Antibody Fv designs against a Penicillium TUDOR domain protein

The target was the hypervirulence associated protein TUDOR domain-containing protein from Penicillium, possibly a single domain of it.

Target sequence: MSDNEVTDKHGNVINYGDYVSTKIRGGTHEGRVEEVITDLQRAEEVGVKNPPKIRFENKDGKMVAHNPGTLEVDETE

Starting Fv, numbered sequentially along each chain: VH: QVQLLQGGAGLLKPSETLSLTCAVYGGSLRGYIWSWIRQPPGKGLEWIGEIFSSGTTKYNPSLESRISISVDTSKNQVFLRVRFVTAADTAVYFCSGWDAYNKNLYGFDIWGQGTMVTVSS VL: DIVMTQSPLSLPVTPGEPASISCRSSQSLQKSNGNNLLVWYLQKPGQAPHLLIYLASKRYSGVPGRFSGSGSGTDFTLKISRVEVEDVGVYYCMQSLQYPLTFGQGTKLEIK

Backbone model:
């Protein structure tokens, strides 16, 4: 098992550059993955808690971090 | 239409630092993941690395110790630096962009015109 | 690194005839969601590359319908149904599944 491999809510592997989305209160956070955070030292460096976390820039310009299991990697039509 | 205009030095001596610029017109840096790609004369393409508008970078491991990619949001520009160049760094250098907000697009959809860089012996 | 291998490397064609270019990857480019992260570019003489096909089979906006991509896993094909003079140049495949992003060595399409 890869220690750095994380999956979205449907079991899809989440990679750098993937388009991901999740529903939040009052809307949706979505964007392309900038960082997949799986270890405690890296989490502390970037200021997120309880790895694993997926960091991306939302369309409003705000950096967000979400649990992988709350995300959906967007599918082709 | 987003368009890219490249600038920077063309002729270098070994051990010098290559510095290239990529000016973005018709859009903001936020809309794209920005990359540098090079092509030695008569040869194929090599991905150098990329930068998000946030400043997050990812580099080709073969070059990682010698390169930096950065952005200047106030000037709407992307930069590449390559330290300690050798003749092996002689190539045309392209900047390119990958639409960060189009979930249906997977590829470099905009490209600069390219900058020829020659490293003498 | 994922190695991308194209064939043929040189492809002379007569205008009006079909052309076919192969790209193989050293490992599967298919994600668990079914997407194949394979991209095709054309570099016309003296120009930067431009995007033709992404996700193995999807035509980028403005690309003529005579271009089509197919394949999955490790084997991919770009087809031009009727070659036109403006199609000359070097065709590259690229994988976007993992870093570093890597390109095939190119296929030079020329008019006989």
């Amino acid at each position: 098992m890869s220690d750095n491999e994380v999956t979205d809510k449907h079991g899809n592997v989440i990679n750098y550059g993937d388009y991901v989305s999740t529903k939040i209160r009052g809307g949706t956070h979505e964007g392309r993955v900038e960082e997949v955070i799986t270890d405690l030292q890296r989490a502390e460096e970037v200021g997120v808690k309880n790895p694993p976390k997926i960091r991306f820039e939302n369309k409003d310009g705000k950096m967000v971090a979400h649990n992988p299991g709350t995300l959906e990697v967007d599918e082709t039509e | 239409q987003v368009q890219l205009l490249q600038g920077g030095a063309g002729l270098l001596k070994p051990s010098e630092t290559l510095s290239l610029t990529c000016a973005v017109y018709g859009g903001s840096l936020r809309g794209y993941i920005w990359s540098w790609i090079r092509q030695p004369p008569g040869k194929g393409l090599e991905w150098i690395g990329e930068i998000f508008s946030s400043g997050t970078t990812k580099y080709n491991p073969s070059l990682e110790s010698r390169i930096s990619i950065s952005v200047d949001t106030s000037k709407n520009q992307v930069f590449l630096r390559v330290r300690f160049v050798t003749a092996a760094d002689t190539a045309v250098y392209f900047c390119s962009g990958w639409d960060a907000y189009n979930k249906n697009l997977y590829g470099f959809d905009i490209w600069g015109q390219g900058t020829m860089v020659t490293v003498s012996s | 690194d994922i190695v991308m291998t194209q064939s043929p490397l040189s492809l002379p064609v007569t205008p009006g005839e079909p052309a076919s270019i192969s790209c193989r990857s050293s490992q599967s480019l298919q994600k668990s969601n079914g997407n194949n992260l394979l991209v095709w570019y054309l570099q016309k003489p003296g120009q930067a590359p431009h995007l033709l096909i992404y996700l193995a089979s999807k035509r980028y906006s403005g690309v003529p319908g005579r271009f089509s991509g197919s394949g999955s896993g490790t084997d991919f094909t770009l087809k031009i149904s009727r070659v036109e003079v403006e199609d000359v140049g070097v065709y590259y495949c690229m994988q976007s599944l993992q870093y570093p992003l890597t390109f095939g060595q190119g296929t030079k399409l020329e008019i006989k």

All structures here were modeled, and every effect on binding is a prediction drawn from them, not a measurement.

Design 1. Heavy F52→W + heavy K103→Y. In the starting Fv, the first parent, F52 rested against target V33 and E34, and K103 against target Y19 and D74. Predicted affinity fell. The variant could not be placed reliably on the target. Extra bulk at 52 or the loss of a positive charge near an acidic residue could each have been responsible.

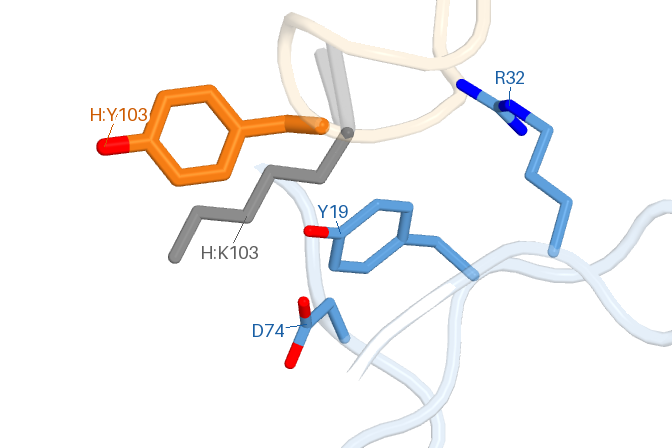
Heavy K103→Y overlaid on the parent's pose near target Y19, R32 and D74, with the old side chain gray, the new one orange and target residues blue. Only one of the repeated predictions is pictured each time, with dashes for its possible hydrogen bonds; only those that persist from model to model count as bonds in the text.

Design 2. Heavy F52→H changed only the ring lying against target V33 and E34. The mutation was predicted to weaken binding, and no dependable pose emerged. A smaller, more polar ring probably covered the nonpolar parts of those residues less well.

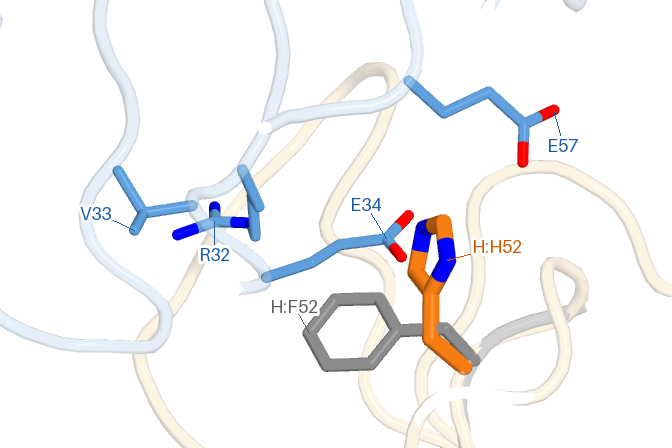
Heavy F52→H overlaid on the parent's pose, with target R32, V33, E34 and E57.

Design 3. Heavy S53→I + heavy T56→G. S53 had hydrogen-bonded to target E57, while T56 both touched and hydrogen-bonded to target E34. Predicted affinity dropped, and the binding mode became uncertain. Neither replacement had a hydroxyl to offer the carboxylates, a likely cost that could not be divided between them.

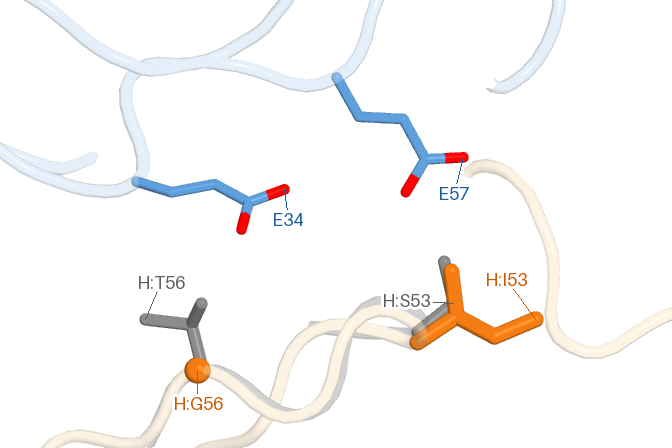
Heavy S53→I and T56→G overlaid on the parent's pose, with target E34 and E57.

Design 4. Heavy N104→L + light Y99→R. N104 had only grazed target E77, and Y99 had leaned on target Y16. Predicted affinity rose sharply, and this design became the parent. L104 brushed target T76, and R99 kept the contact with Y16. Heavy E50 gained a hydrogen bond to Y16, while heavy R30 exchanged its salt bridge with target E57 for packing against E57 and G61. Added positive charge may have suited the acidic target, but neither mutation was tested alone.

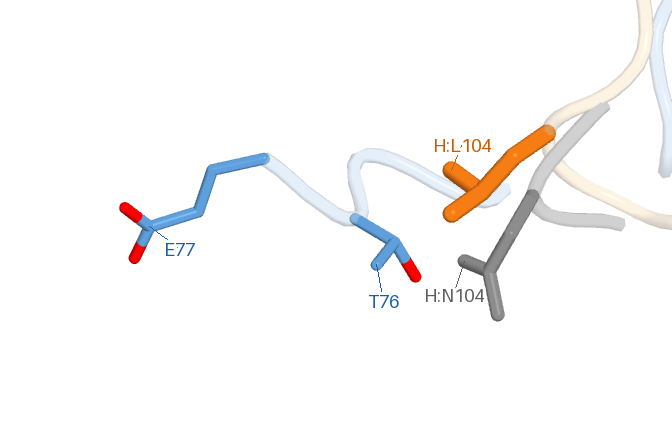
Heavy N104→L beside target T76 and E77.

Design 5. Heavy Y101→F + heavy L105→R. Y101 had contacted target G31 and K59 and hydrogen-bonded to the backbone of target N58; L105 had just reached target R32. Predicted affinity held about steady, and the parent was kept. F101 lost the hydrogen bond but lay against G31, N58 and K59. R105 formed a salt bridge with target D18 while approaching the like-charged R32, so gains and costs may have canceled.

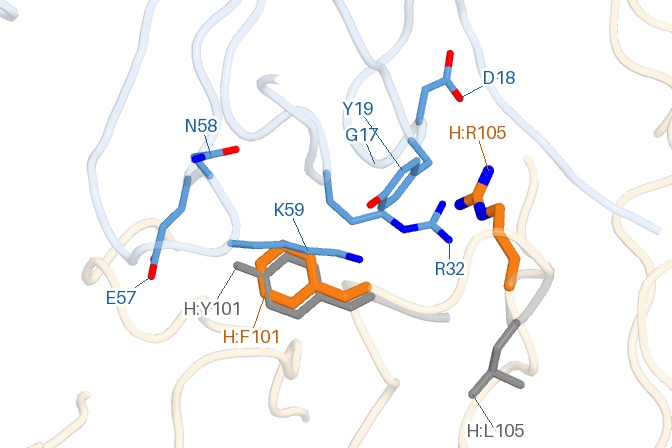
Heavy Y101→F and L105→R among target D18, R32, N58 and K59.

Design 6. Heavy E50→T + heavy Y106→A. E50 had been in contact with target Y16 and hydrogen-bonded to it, whereas Y106 only skimmed target D18 and R32. The pair was predicted to weaken binding greatly. With no trustworthy pose, the cause was unclear, though threonine may have been unable to replace the carboxylate's bond to Y16.

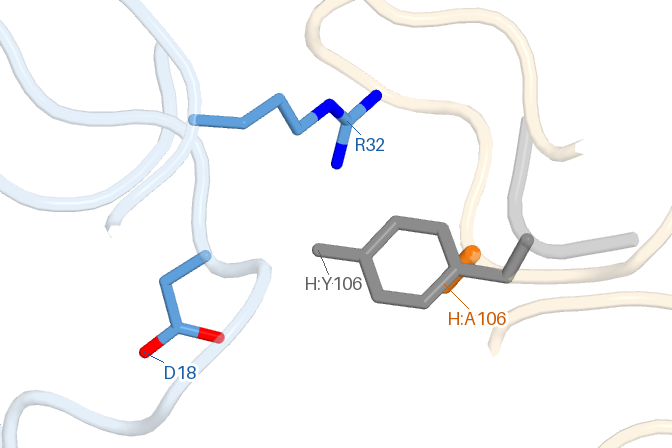
Heavy Y106→A near target D18 and R32.

Design 7. Heavy K103→M + heavy L104→S. In this parent, K103 lay along target Y19 and D74 and formed salt bridges with target E30 and D74; L104 lightly touched target T76. Predicted affinity fell steeply. M103 kept the packing without the salt bridges, and S104 made no lasting contact. The pose shifted, costing heavy R30 its contact with target E57 and heavy Y101 its bond to target N58. Losing both charge and nonpolar surface probably loosened CDR-H3.

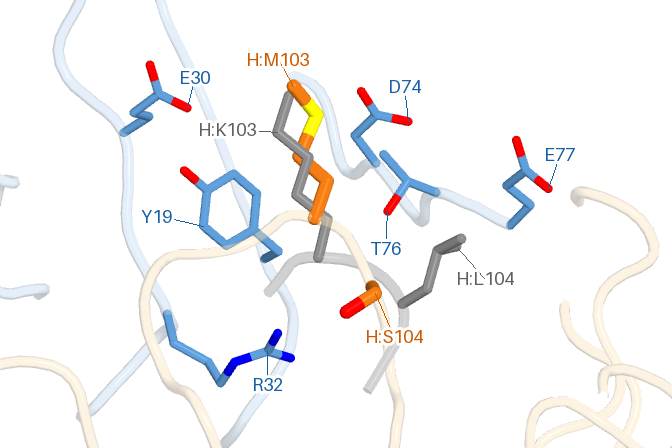
Heavy K103→M and L104→S with target Y19, E30, D74 and T76.

Design 8. Heavy F52→L + light N33→D. F52 had sat against target Y16, R32 and E34, and N33 at the fringe of target D74 and E75. A large fall in predicted affinity followed, with no convincing placement of the Fv. Leucine lacked the flat aromatic face, and aspartate brought negative charge toward an acidic loop; either could have hurt.

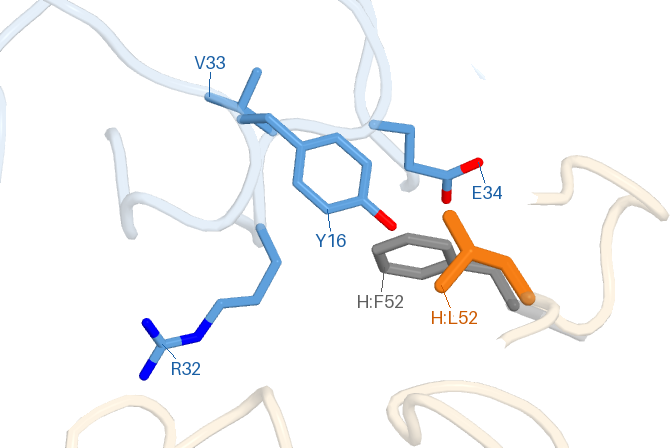
Heavy F52→L overlaid on the parent's pose, with target Y16, R32, V33 and E34.

Design 9. Heavy D99→R + heavy Y106→R. D99 had no persistent target contact, and Y106 had marginal ones with target D18 and R32. These mutations were predicted to strengthen binding, and the design became the parent. R106 formed a salt bridge with D18 and lay against R32 despite their like charges, while heavy R99 made no stable contact. Heavy L104 reached target E77, and heavy A100 lost a backbone hydrogen bond to R32. The new salt bridge and the more positive loop were both plausible contributors.

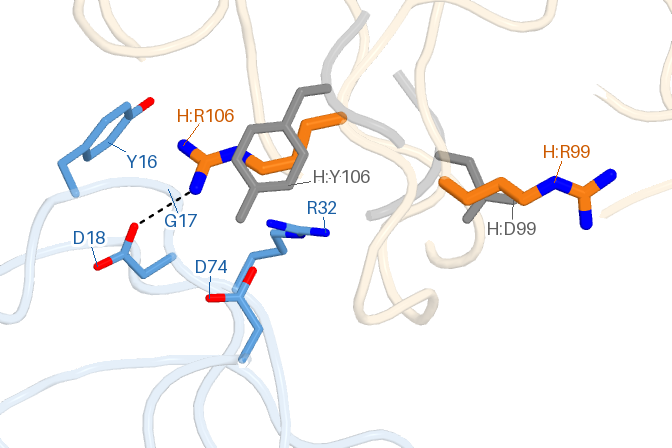
Heavy D99→R and Y106→R near target D18, R32 and D74.

Design 10. Heavy F52→H was tried on the new parent, where F52 contacted target Y16 and E34. Predicted affinity fell markedly, and the pose was unresolved. Together with design 2, this suggested that the site needed phenylalanine's larger, nonpolar ring.

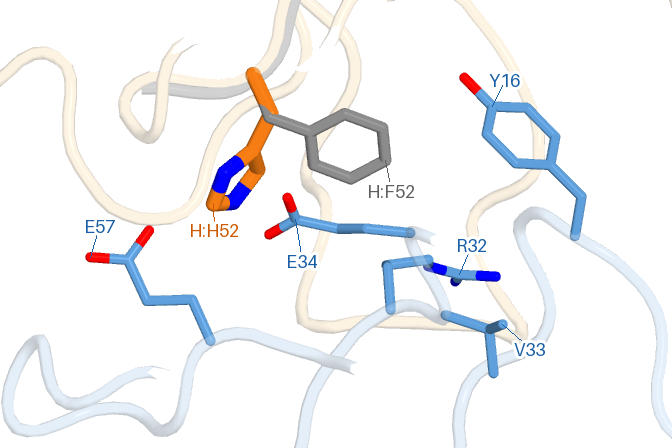
Heavy F52→H overlaid on the parent's pose, with target Y16, R32, V33 and E34.

Design 11. Heavy I33→Y + light K31→R. I33 had rested on target R32, and K31 had formed a salt bridge with target D18. Binding was predicted to weaken substantially. Y33 still touched R32, and R31 kept the salt bridge while adding a hydrogen bond to the backbone of target V13. These contacts did not explain the loss.

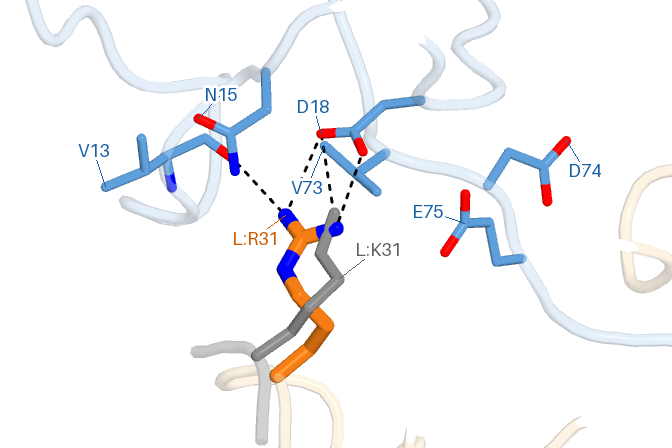
Light K31→R with target V13, D18, D74 and E75.

Design 12. Heavy S54→D + heavy L104→K. S54 had hydrogen-bonded to target E34, and L104 had lain against target T76 and E77. Predicted affinity dropped a long way, and no reliable complex was obtained. Aspartate would be expected to repel E34, although a cost from replacing the leucine could not be excluded.

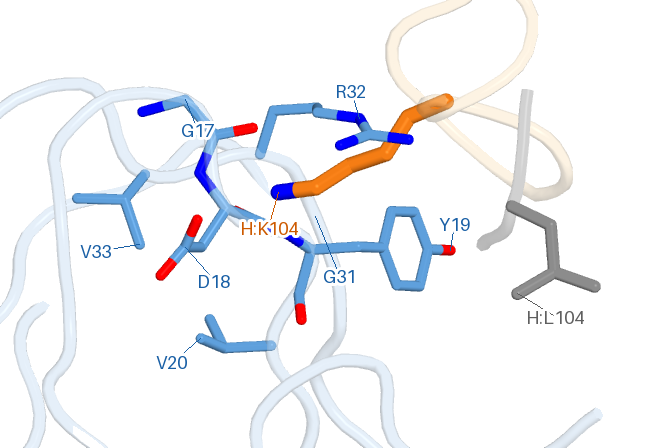
Heavy L104→K overlaid on the parent's pose, with target D18, Y19 and R32.

Design 13. Heavy E50→V + heavy K58→I. Both old residues had touched target Y16, and E50 had also hydrogen-bonded to it. Predicted affinity declined. I58 stayed against Y16, but V50 lost steady contact with the target, and heavy F52 traded Y16 for target V33. The hold on the tyrosine appeared to have loosened.

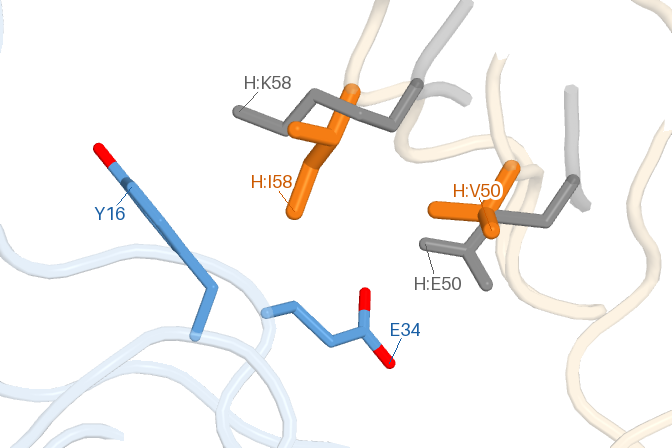
Heavy E50→V and K58→I with target Y16 and E34.

Design 14. Heavy E50→I, alone, replaced the glutamate hydrogen-bonded to target Y16. It was predicted to weaken binding severely, leaving the pose in doubt. A branched hydrocarbon could not accept a bond from the tyrosine hydroxyl, which likely mattered.

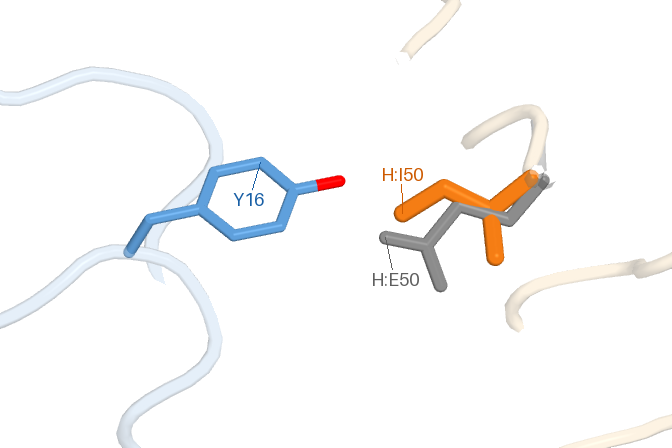
Heavy E50→I overlaid on the parent's pose beside target Y16.

Design 15. Heavy K103→M, also alone, changed the lysine lying along target Y19 and D74. Predicted affinity went down. Methionine preserved that packing, which pointed to the value of the positive charge near D74, even though this parent showed no salt bridge there.

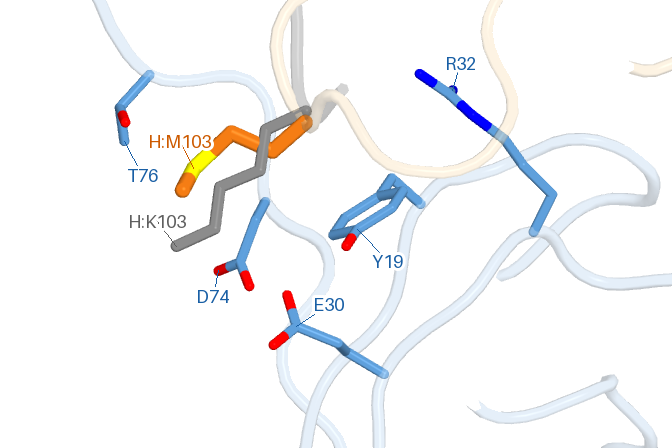
Heavy K103→M with target Y19, E30, D74 and T76.

Design 16. Heavy E50→D shortened the acidic side chain that touched and hydrogen-bonded to target Y16. Predicted affinity was essentially unchanged, so the parent stayed. D50 retained the hydrogen bond but not the packing, suggesting that the carboxylate mattered more than side-chain length.

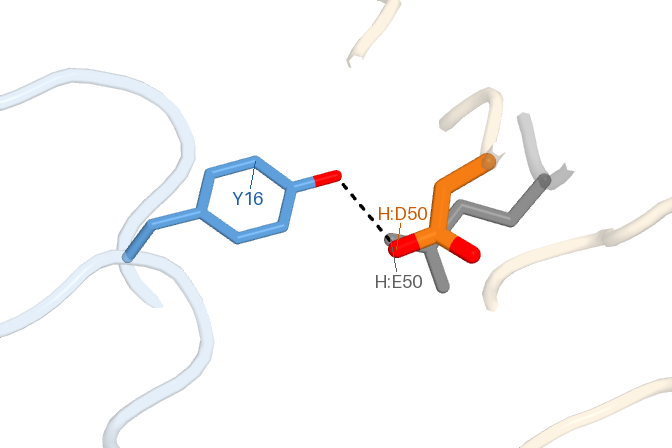
Heavy E50→D beside target Y16.

Design 17. Heavy Y101→F + light R99→G. Y101 had contacted target Y19, G31, N58 and K59 and hydrogen-bonded to the backbone of target E57 and N58; light R99 had touched target Y16. Little change in binding was predicted, and the parent was retained. F101 kept only the packing with G31, N58 and K59, and G99 made no consistent contact. Both the hydroxyl and the arginine seemed dispensable here.

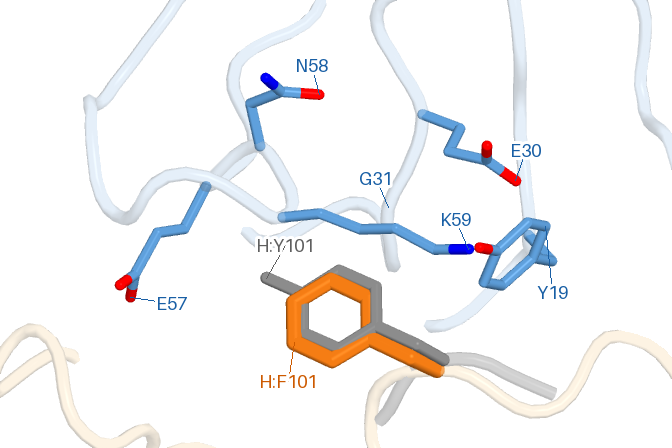
Heavy Y101→F with target Y19, G31, E57, N58 and K59.

Design 18. Light K31→R, by itself, replaced the lysine paired with target D18. Predicted affinity rose, and the mutation was kept. R31 formed salt bridges with both D18 and target E75, probably helped by its broader guanidinium group, and heavy K103 gained a hydrogen bond to the backbone of target T76. This implicated heavy I33→Y in the loss seen in design 11, perhaps through crowding.

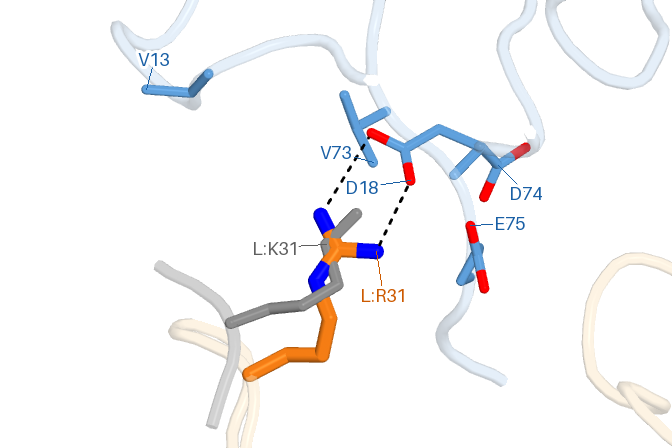
Light K31→R with target D18, D74 and E75.

Design 18 was the best overall, carrying heavy D99→R + heavy N104→L + heavy Y106→R + light K31→R + light Y99→R. Its interface was modeled with confidence, and its predicted affinity was far above that of the starting Fv.

Final sequence: VH: QVQLLQGGAGLLKPSETLSLTCAVYGGSLRGYIWSWIRQPPGKGLEWIGEIFSSGTTKYNPSLESRISISVDTSKNQVFLRVRFVTAADTAVYFCSGWRAYNKLLRGFDIWGQGTMVTVSS VL: DIVMTQSPLSLPVTPGEPASISCRSSQSLQRSNGNNLLVWYLQKPGQAPHLLIYLASKRYSGVPGRFSGSGSGTDFTLKISRVEVEDVGVYYCMQSLQRPLTFGQGTKLEIK

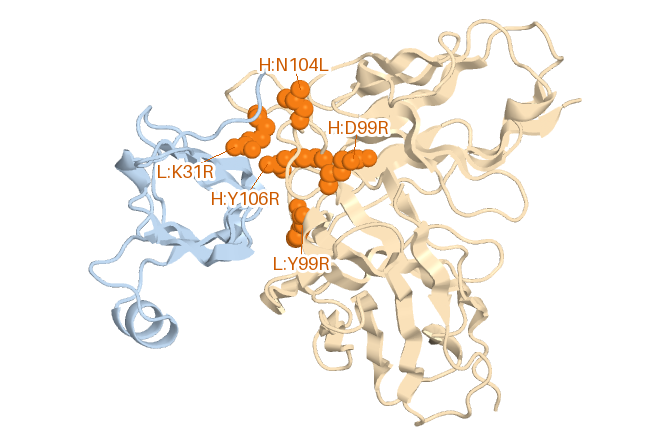
The final complex, with the target pale blue, the Fv pale orange and side chains that differ from the start as orange spheres.

For this target, the predictions favored positive side chains facing D18, D74 and E75: arginine at light 31, lysine at heavy 103 and, with less direct evidence, arginine at heavy 106. Around target Y16 and E34, they favored a carboxylate at heavy 50 and phenylalanine at heavy 52. Tests in pairs supported small hydroxyl residues at heavy 53, 54 and 56 for target E34 and E57, isoleucine at heavy 33 against target R32, and leucine at heavy 104 along target E75 to E77. Either tyrosine or phenylalanine served at heavy 101, and light 99 appeared tolerant. The changes to avoid were replacing heavy F52, putting a nonpolar residue at heavy 50 or neutralizing heavy K103, and probably also enlarging heavy 33 or placing aspartate beside the target's acidic residues.